The target is an MSMEG_0570 family nitrogen starvation response protein from Burkholderiales, or possibly one domain of it.

Target sequence: MPVTHFRVRWPDGEEADCYSPSSVVTGFFTPGEAYALADFVARSREALGLASERVRAKYGYACSAAMDQLAQIEDRAGRFGDVPEAAVTVIGFR

Starting nanobody, numbered sequentially along the chain: QVQLVESGGGLVQAGGSLRLSCAASGSTLSTRSVGWYRQAPGKQRELVAAIFSTGNTIYADSVKGRFTLSRDNAKNTVYLQMNSLKPEDTAVYYCNVDFNPHYWGQGTQVTVSS

Every structure and every effect on binding described here is a computational prediction, not a measurement.

Trial 1 makes two substitutions in the nanobody, S to T at position 33 in CDR1 and F to L at position 99 in CDR3. S33 only grazes the target's E46, while F99 lies against G49, L50 and E53 on a target helix. The modelled interaction gets weaker, and the starting design remains the incumbent, meaning the best design so far. The variant cannot be placed reliably on the target, so there are no new contacts to read. Leucine may cover the helix less well than a ring does, but this trial cannot divide the blame between the substitutions.

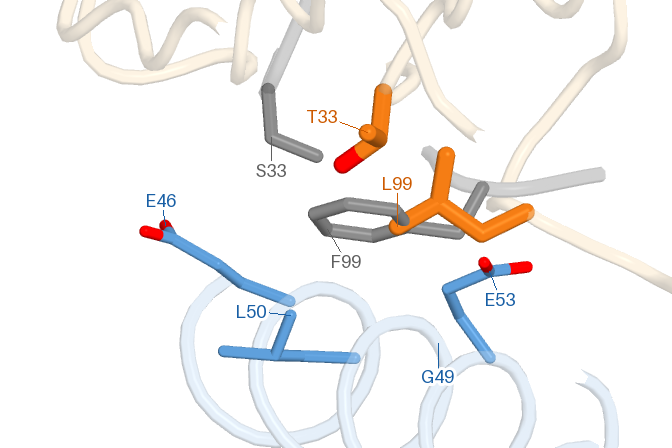
S to T at position 33 and F to L at position 99, with old side chains in gray, new ones in orange and the target's E46, G49, L50 and E53 in blue. The close-ups each come from a single predicted structure, whose polar contacts are dashed; the discussion ignores those that don't recur across predictions.

Trial 2 changes R to S at position 32 in CDR1, where the arginine sits near another positive charge, the target's R45. The substitution is predicted to destabilize the complex. Removing a repulsion ought to help in principle, but the variant has no trustworthy binding position, and the contacts don't explain the loss.

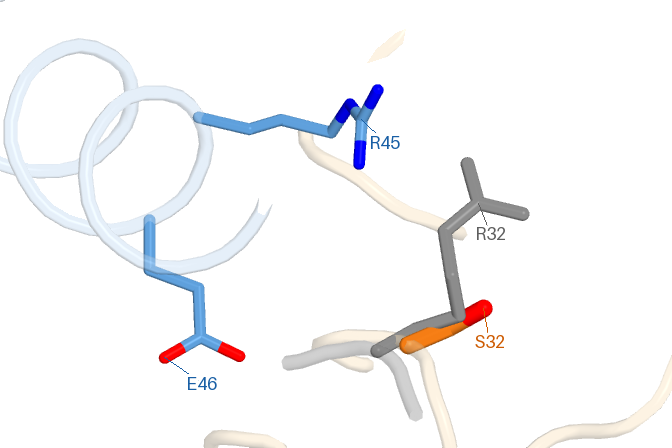
R to S at position 32, with the target's R45 and E46.

Trial 3 substitutes F to M at position 52 in CDR2. The phenylalanine rests against the target's F28 and E46. The modelled interaction gets much weaker, and the way the variant docks is uncertain. Methionine is hydrophobic and of similar size, which suggests that this site also needs the flat, rigid shape of the ring.

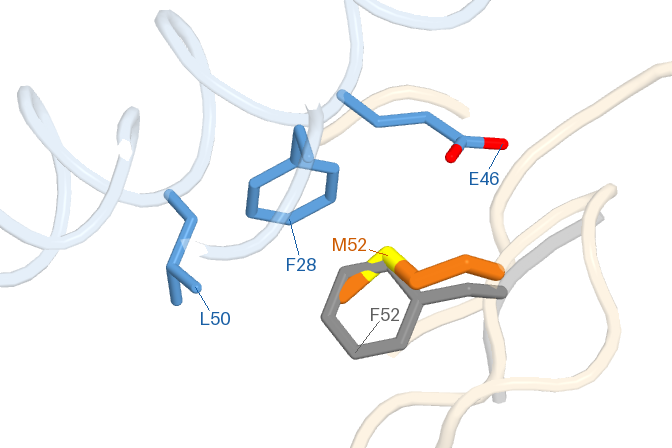
F to M at position 52, with the target's F28, E46 and L50.

Trial 4 takes the same ring, still in contact with the target's F28 and E46, and changes F to R at position 52. A large destabilization is predicted, again without a dependable structure. Arginine could in principle pair with E46, but any such benefit is probably outweighed by losing the ring and putting a charge beside F28.

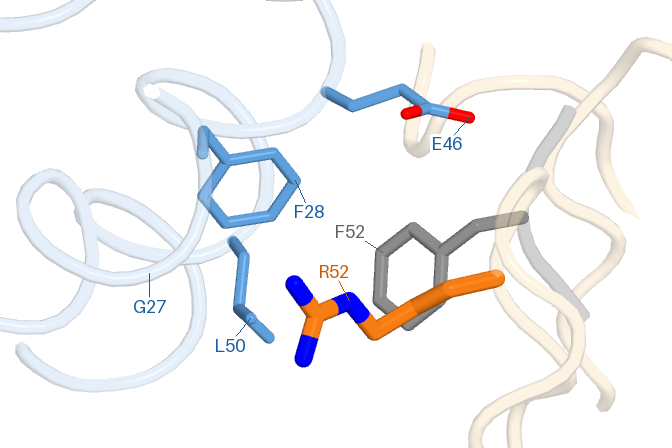
F to R at position 52, with the target's G27, F28, E46 and L50.

Trial 5 combines R to I at position 32 with F to L at position 52. The arginine is the one near the target's R45, and the phenylalanine meets the target's F28 and E46. Together the substitutions weaken the modelled interaction and leave the binding position unresolved. The result fits a preference for phenylalanine at 52, but position 32 changes too, so neither can be singled out.

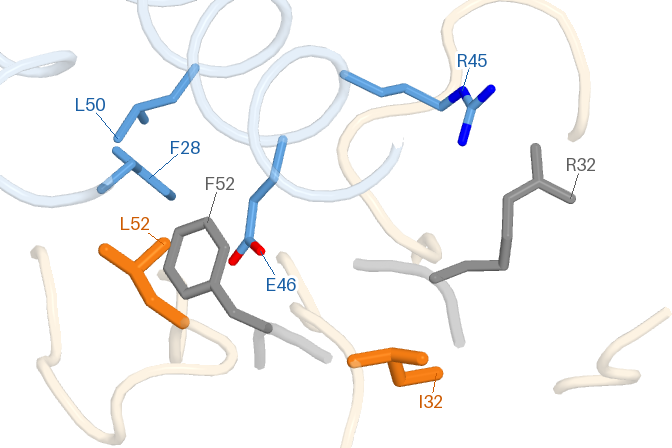
R to I at position 32 and F to L at position 52, with the target's F28, R45, E46 and L50.

Trial 6 is F to L at position 99 alone, replacing the ring that covers the target's G49, L50 and E53. This is predicted to destabilize the complex severely, and no reliable arrangement emerges. Glycine has no side chain, so G49 leaves a shallow patch on the helix where a ring can lie flat. A shorter, branched leucine probably fills it poorly. The loss is larger than in trial 1, where T33 was also present, and there are no dependable contacts to say why.

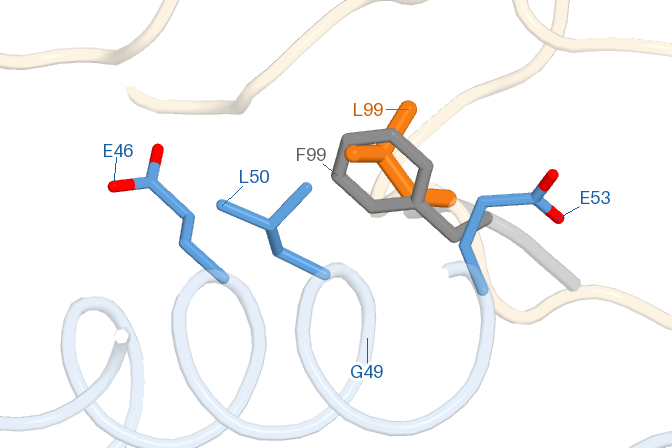
F to L at position 99, with the target's E46, G49, L50 and E53.

Trial 7 changes S to L at position 53 in CDR2. The serine hydrogen bonds to the target's E46 through both backbone and side chain. The modelled interaction becomes far weaker, and the variant finds no convincing fit. Leucine has no hydroxyl to offer the carboxylate, and its bulk may also push the backbone out of hydrogen bonding range.

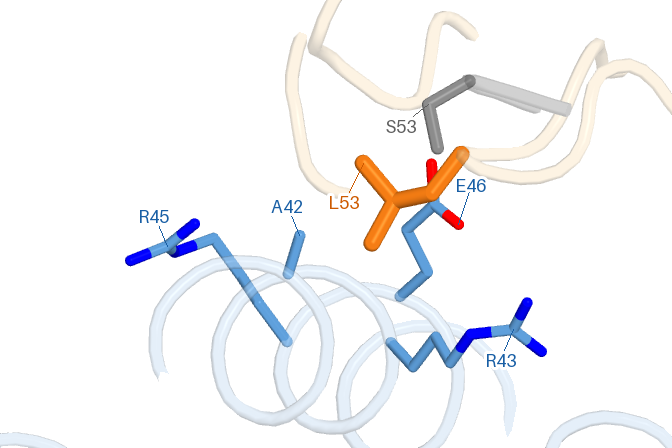
S to L at position 53, with the variant laid onto the earlier design's pose beside the target's A42, R43, R45 and E46.

Trial 8 substitutes D to N at position 98 in CDR3, where the aspartate leans against the target's R45 and forms a salt bridge with it. The prediction is a much less stable complex, with its geometry in doubt. Asparagine has nearly the same shape as aspartate but no charge, so the lost attraction to R45 is the likeliest cause.

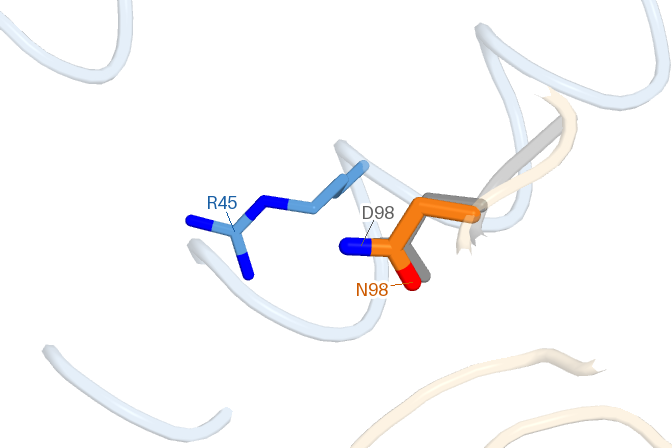
D to N at position 98, with the variant laid onto the earlier design's pose beside the target's R45.

Trial 9 changes S to D at position 33, a serine that only brushes the target's E46. The modelled interaction weakens sharply, and the variant cannot be positioned with any certainty. The probable trouble is a new carboxylate next to that of E46. Even a residue that makes little contact can be close enough for its charge to matter.

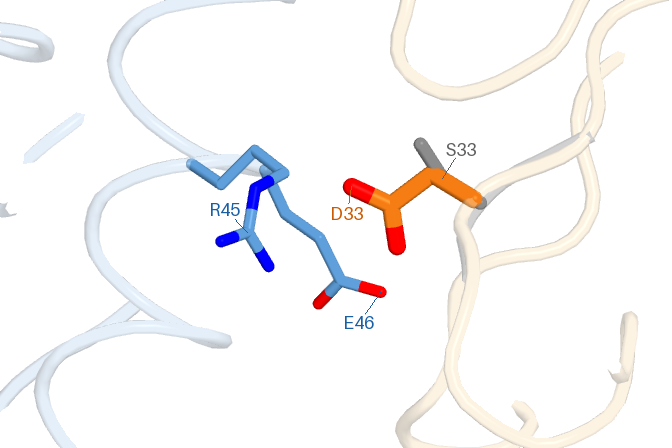
S to D at position 33, with the variant laid onto the earlier design's pose beside the target's R45 and E46.

Trial 10 makes the substitution F to H at position 52, again replacing the side chain that sits against the target's F28 and E46. It is predicted to destabilize the complex greatly, and the docking is unreliable. Histidine keeps a flat ring, but a smaller and more polar one. Taken with methionine and arginine, this suggests that the site wants size, flatness and hydrophobicity together.

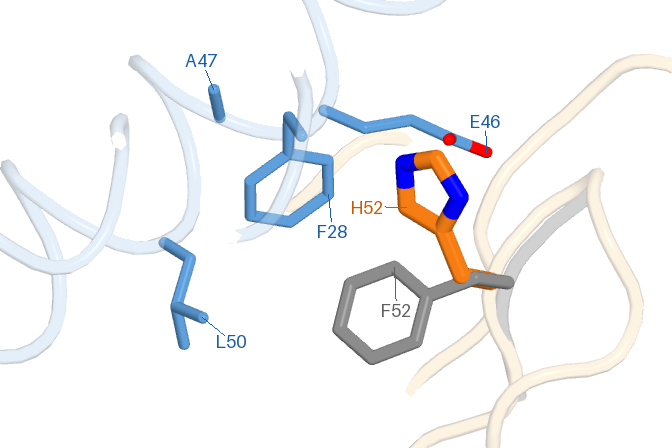
F to H at position 52, with the variant laid onto the earlier design's pose beside the target's F28, E46, A47 and L50.

Trial 11 changes S to I at position 53, the serine hydrogen bonded to the target's E46. The modelled interaction gets much weaker, with no credible structure to inspect. As with leucine, a bulky nonpolar group seems a poor match for a close, polar contact. The starting design is still the incumbent.

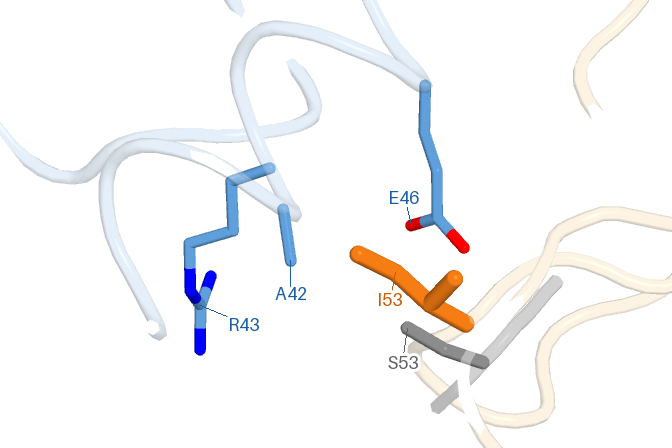
S to I at position 53, with the variant laid onto the earlier design's pose beside the target's A42, R43 and E46.

Trial 12 substitutes T to I at position 54 in CDR2, where the threonine has no consistent contact with the target. This is predicted to stabilize the complex, and the variant becomes the incumbent. I54 nestles against the target's F28 and R43, and the nanobody's F52 now reaches the target's L50 as well. Elsewhere, the backbone hydrogen bond from the nanobody's framework R45 to the target's R56 disappears, as does D98's packing against the target's R45. Isoleucine keeps threonine's branched shape while adding nonpolar surface, and burying that surface against F28 and probably the hydrocarbon stem of R43 appears to outweigh the losses.

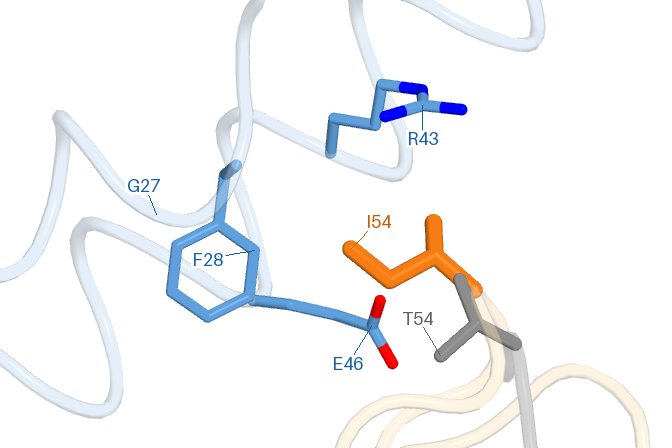
T to I at position 54, with the target's G27, F28, R43 and E46.

Trial 13 tries R to S at position 32 on the new incumbent, in which R32 makes only glancing contact with the target's E46. The modelled interaction gets weaker, so the arginine stays. S32 has the same marginal contact, but the neighboring S33 loses a hydrogen bond that it makes to E46 in the incumbent. The effect may therefore be indirect, through the way CDR1 sits against the helix.

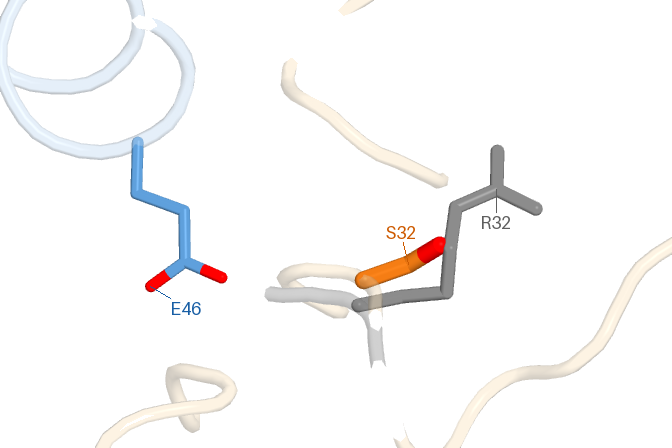
R to S at position 32, with the target's E46.

Trial 14 changes I to E at position 54, replacing the isoleucine that lies against the target's F28 and R43. A far less stable complex is predicted, and I54 is kept. The nanobody docks differently, with its E54 forming a salt bridge to the target's R54. Glutamate probably suits neither the nonpolar face of F28 nor the nearby negative charge of E46. A new salt bridge is little comfort when it comes with a change in the whole binding arrangement.

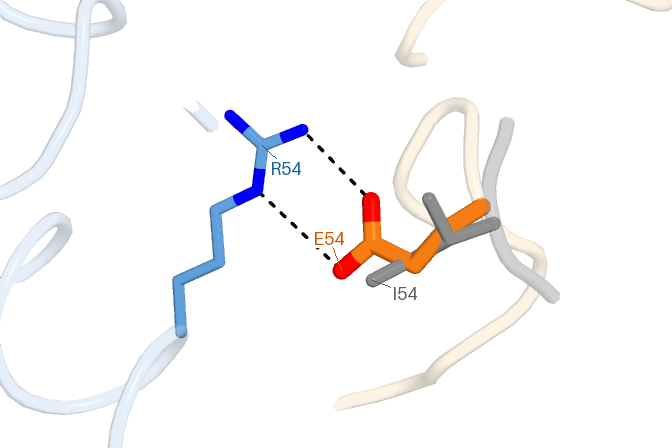
I to E at position 54, with the old binder laid onto the new pose beside the target's R54.

Trial 15 substitutes S to A at position 33, where the incumbent's serine hydrogen bonds to the target's E46. The modelled interaction gets stronger, and A33 is carried forward alongside I54. The alanine sits snugly against E46. The nanobody's D98 regains its packing against the target's R45, though it also comes near the like charge of E46. A small methyl group may fit this spot better than a hydroxyl, which has to shed water to make its bond. Together with the aspartate result, this points to a small, uncharged residue here.

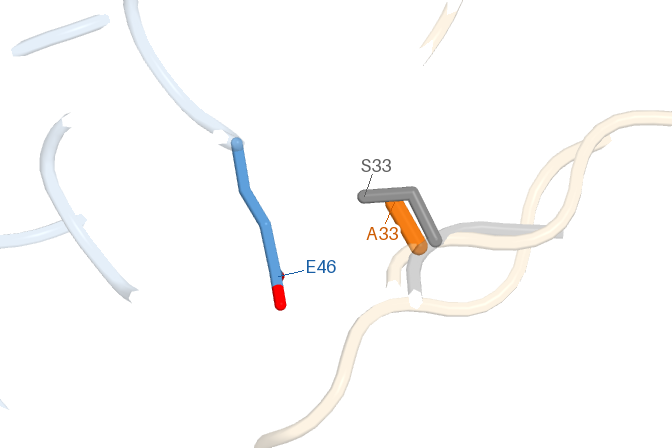
S to A at position 33, with the target's E46.

Trial 16 changes S to A at position 53, whose side chain and backbone both hydrogen bond to the target's E46. The substitution is predicted to destabilize the complex, and the incumbent stands. A53 keeps the backbone bond and the nanobody's A33 gains a backbone bond to E46, but the hydroxyl's bond is gone. Since alanine adds no bulk, the hydroxyl itself seems to matter. Leucine and isoleucine cost more in the starting design, plausibly because they also crowd the site. Serines facing the same glutamate can evidently have quite different value.

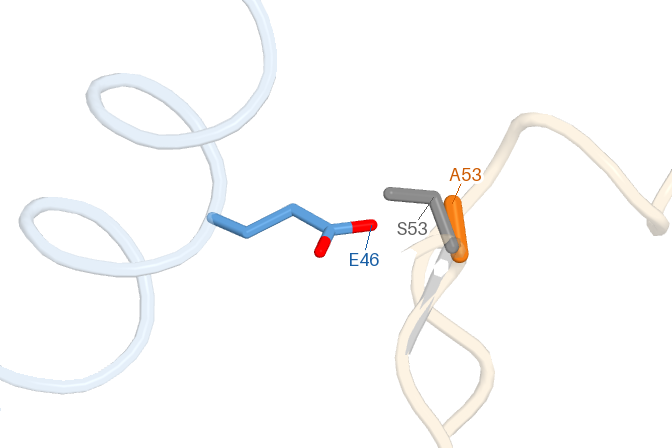
S to A at position 53, with the target's E46.

Trial 17 substitutes N to M at position 56 in CDR2, an asparagine with no lasting contact with the target. The modelled interaction strengthens, and M56 joins I54 and A33 in the incumbent. The methionine reaches the target's F28, which the nanobody's F52 and I54 already touch. Its long, flexible, nonpolar side chain probably covers more of that ring without disturbing the existing contacts.

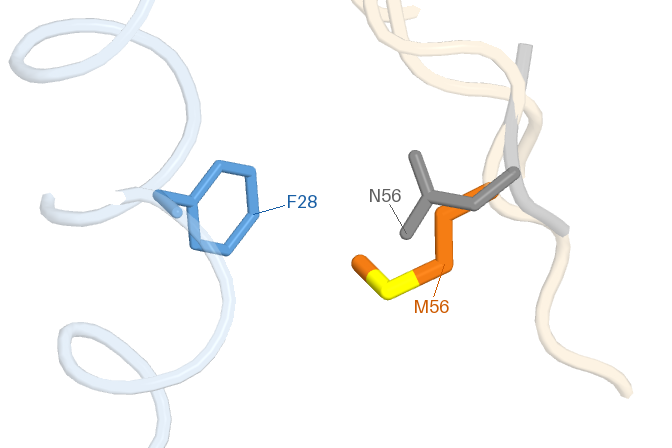
N to M at position 56, with the target's F28.

Trial 18 changes H to D at position 102 in CDR3, where the histidine does not steadily touch the target. The modelled interaction is essentially unchanged, and the incumbent keeps H102. The aspartate makes no steady contact either, so the position is probably too far from the target for this change to matter.

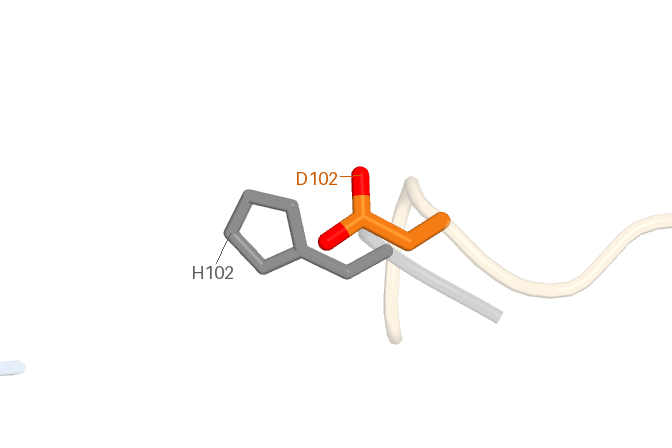
H to D at position 102, with no target residue close enough to be drawn.

Trial 19 pairs R to S at position 32 with P to D at position 101 in CDR3. In the incumbent, R32 is near the like charge of the target's R45. P101, which touched the target's A62 in the starting design, no longer has a stable contact. The pair is predicted to stabilize the complex, and both substitutions are kept. S32 just skims the target's E46, and D101 makes no regular contact. Relief of the repulsion with R45 may contribute, as may a change in CDR3 flexibility or overall charge. However, S32 alone was unfavorable in two earlier designs and D101 is never tried alone, so neither can take the credit, and the contacts don't settle the cause.

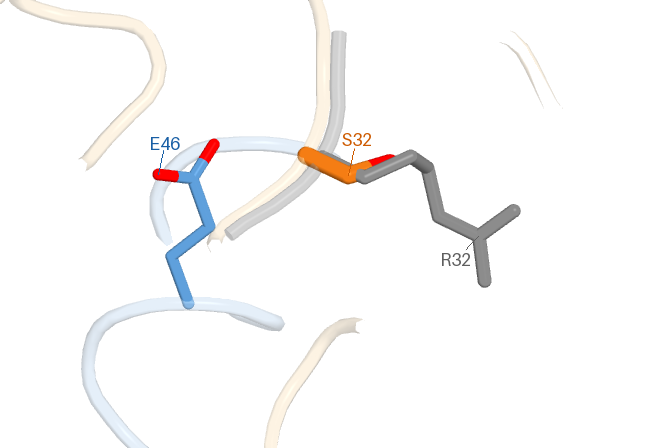
R to S at position 32, with the target's E46.

The best design overall is the one from trial 19, and its modelled interaction is far stronger than that of the start, with a confidently predicted interface. It carries R to S at position 32, S to A at position 33, T to I at position 54, N to M at position 56 and P to D at position 101.

Final sequence: QVQLVESGGGLVQAGGSLRLSCAASGSTLSTSAVGWYRQAPGKQRELVAAIFSIGMTIYADSVKGRFTLSRDNAKNTVYLQMNSLKPEDTAVYYCNVDFNDHYWGQGTQVTVSS

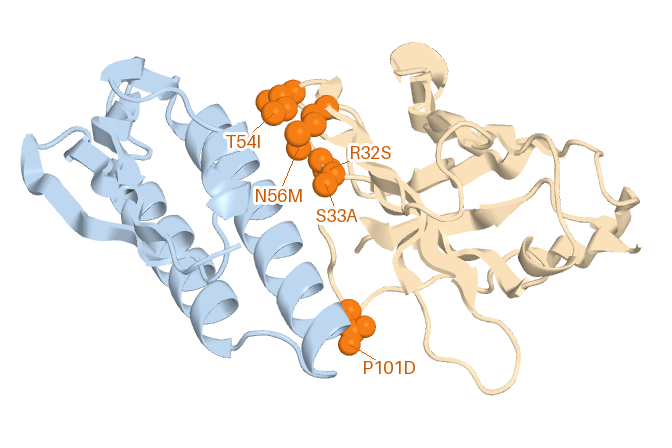
The whole final complex, with the target in pale blue, the nanobody in pale orange and the side chains that differ from the start as orange spheres.

The predictions favor a binder that surrounds the target's F28 with nonpolar side chains from CDR2. Phenylalanine at position 52 is central, touching the target's F28, E46 and L50, with isoleucine at 54 and methionine at 56 extending the cover over F28. Further along the helix, they favor a phenylalanine ring at 99 over the target's G49, L50 and E53. The framework's Y37 hydrogen bonds to the target's E53, the nanobody's I58 touches the target's L50, and the backbone of its R45 again bonds to the target's R56, though none of those three positions is varied.

Around the target's E46, the predictions favor small residues: serine at 53 for its hydrogen bonding and alanine at 33 for a close fit. Aspartate is preferred to asparagine at 98, beside the target's R45, although the final model shows packing there and no longer a salt bridge. Serine at 32 and aspartate at 101 are supported only as a pair, and position 102 appears indifferent to the one change tried. The substitutions to avoid, by these predictions, are those that replace the phenylalanine at 52 or 99, add bulk or remove the hydroxyl at 53, neutralize 98, or put a negative charge at 33 or 54.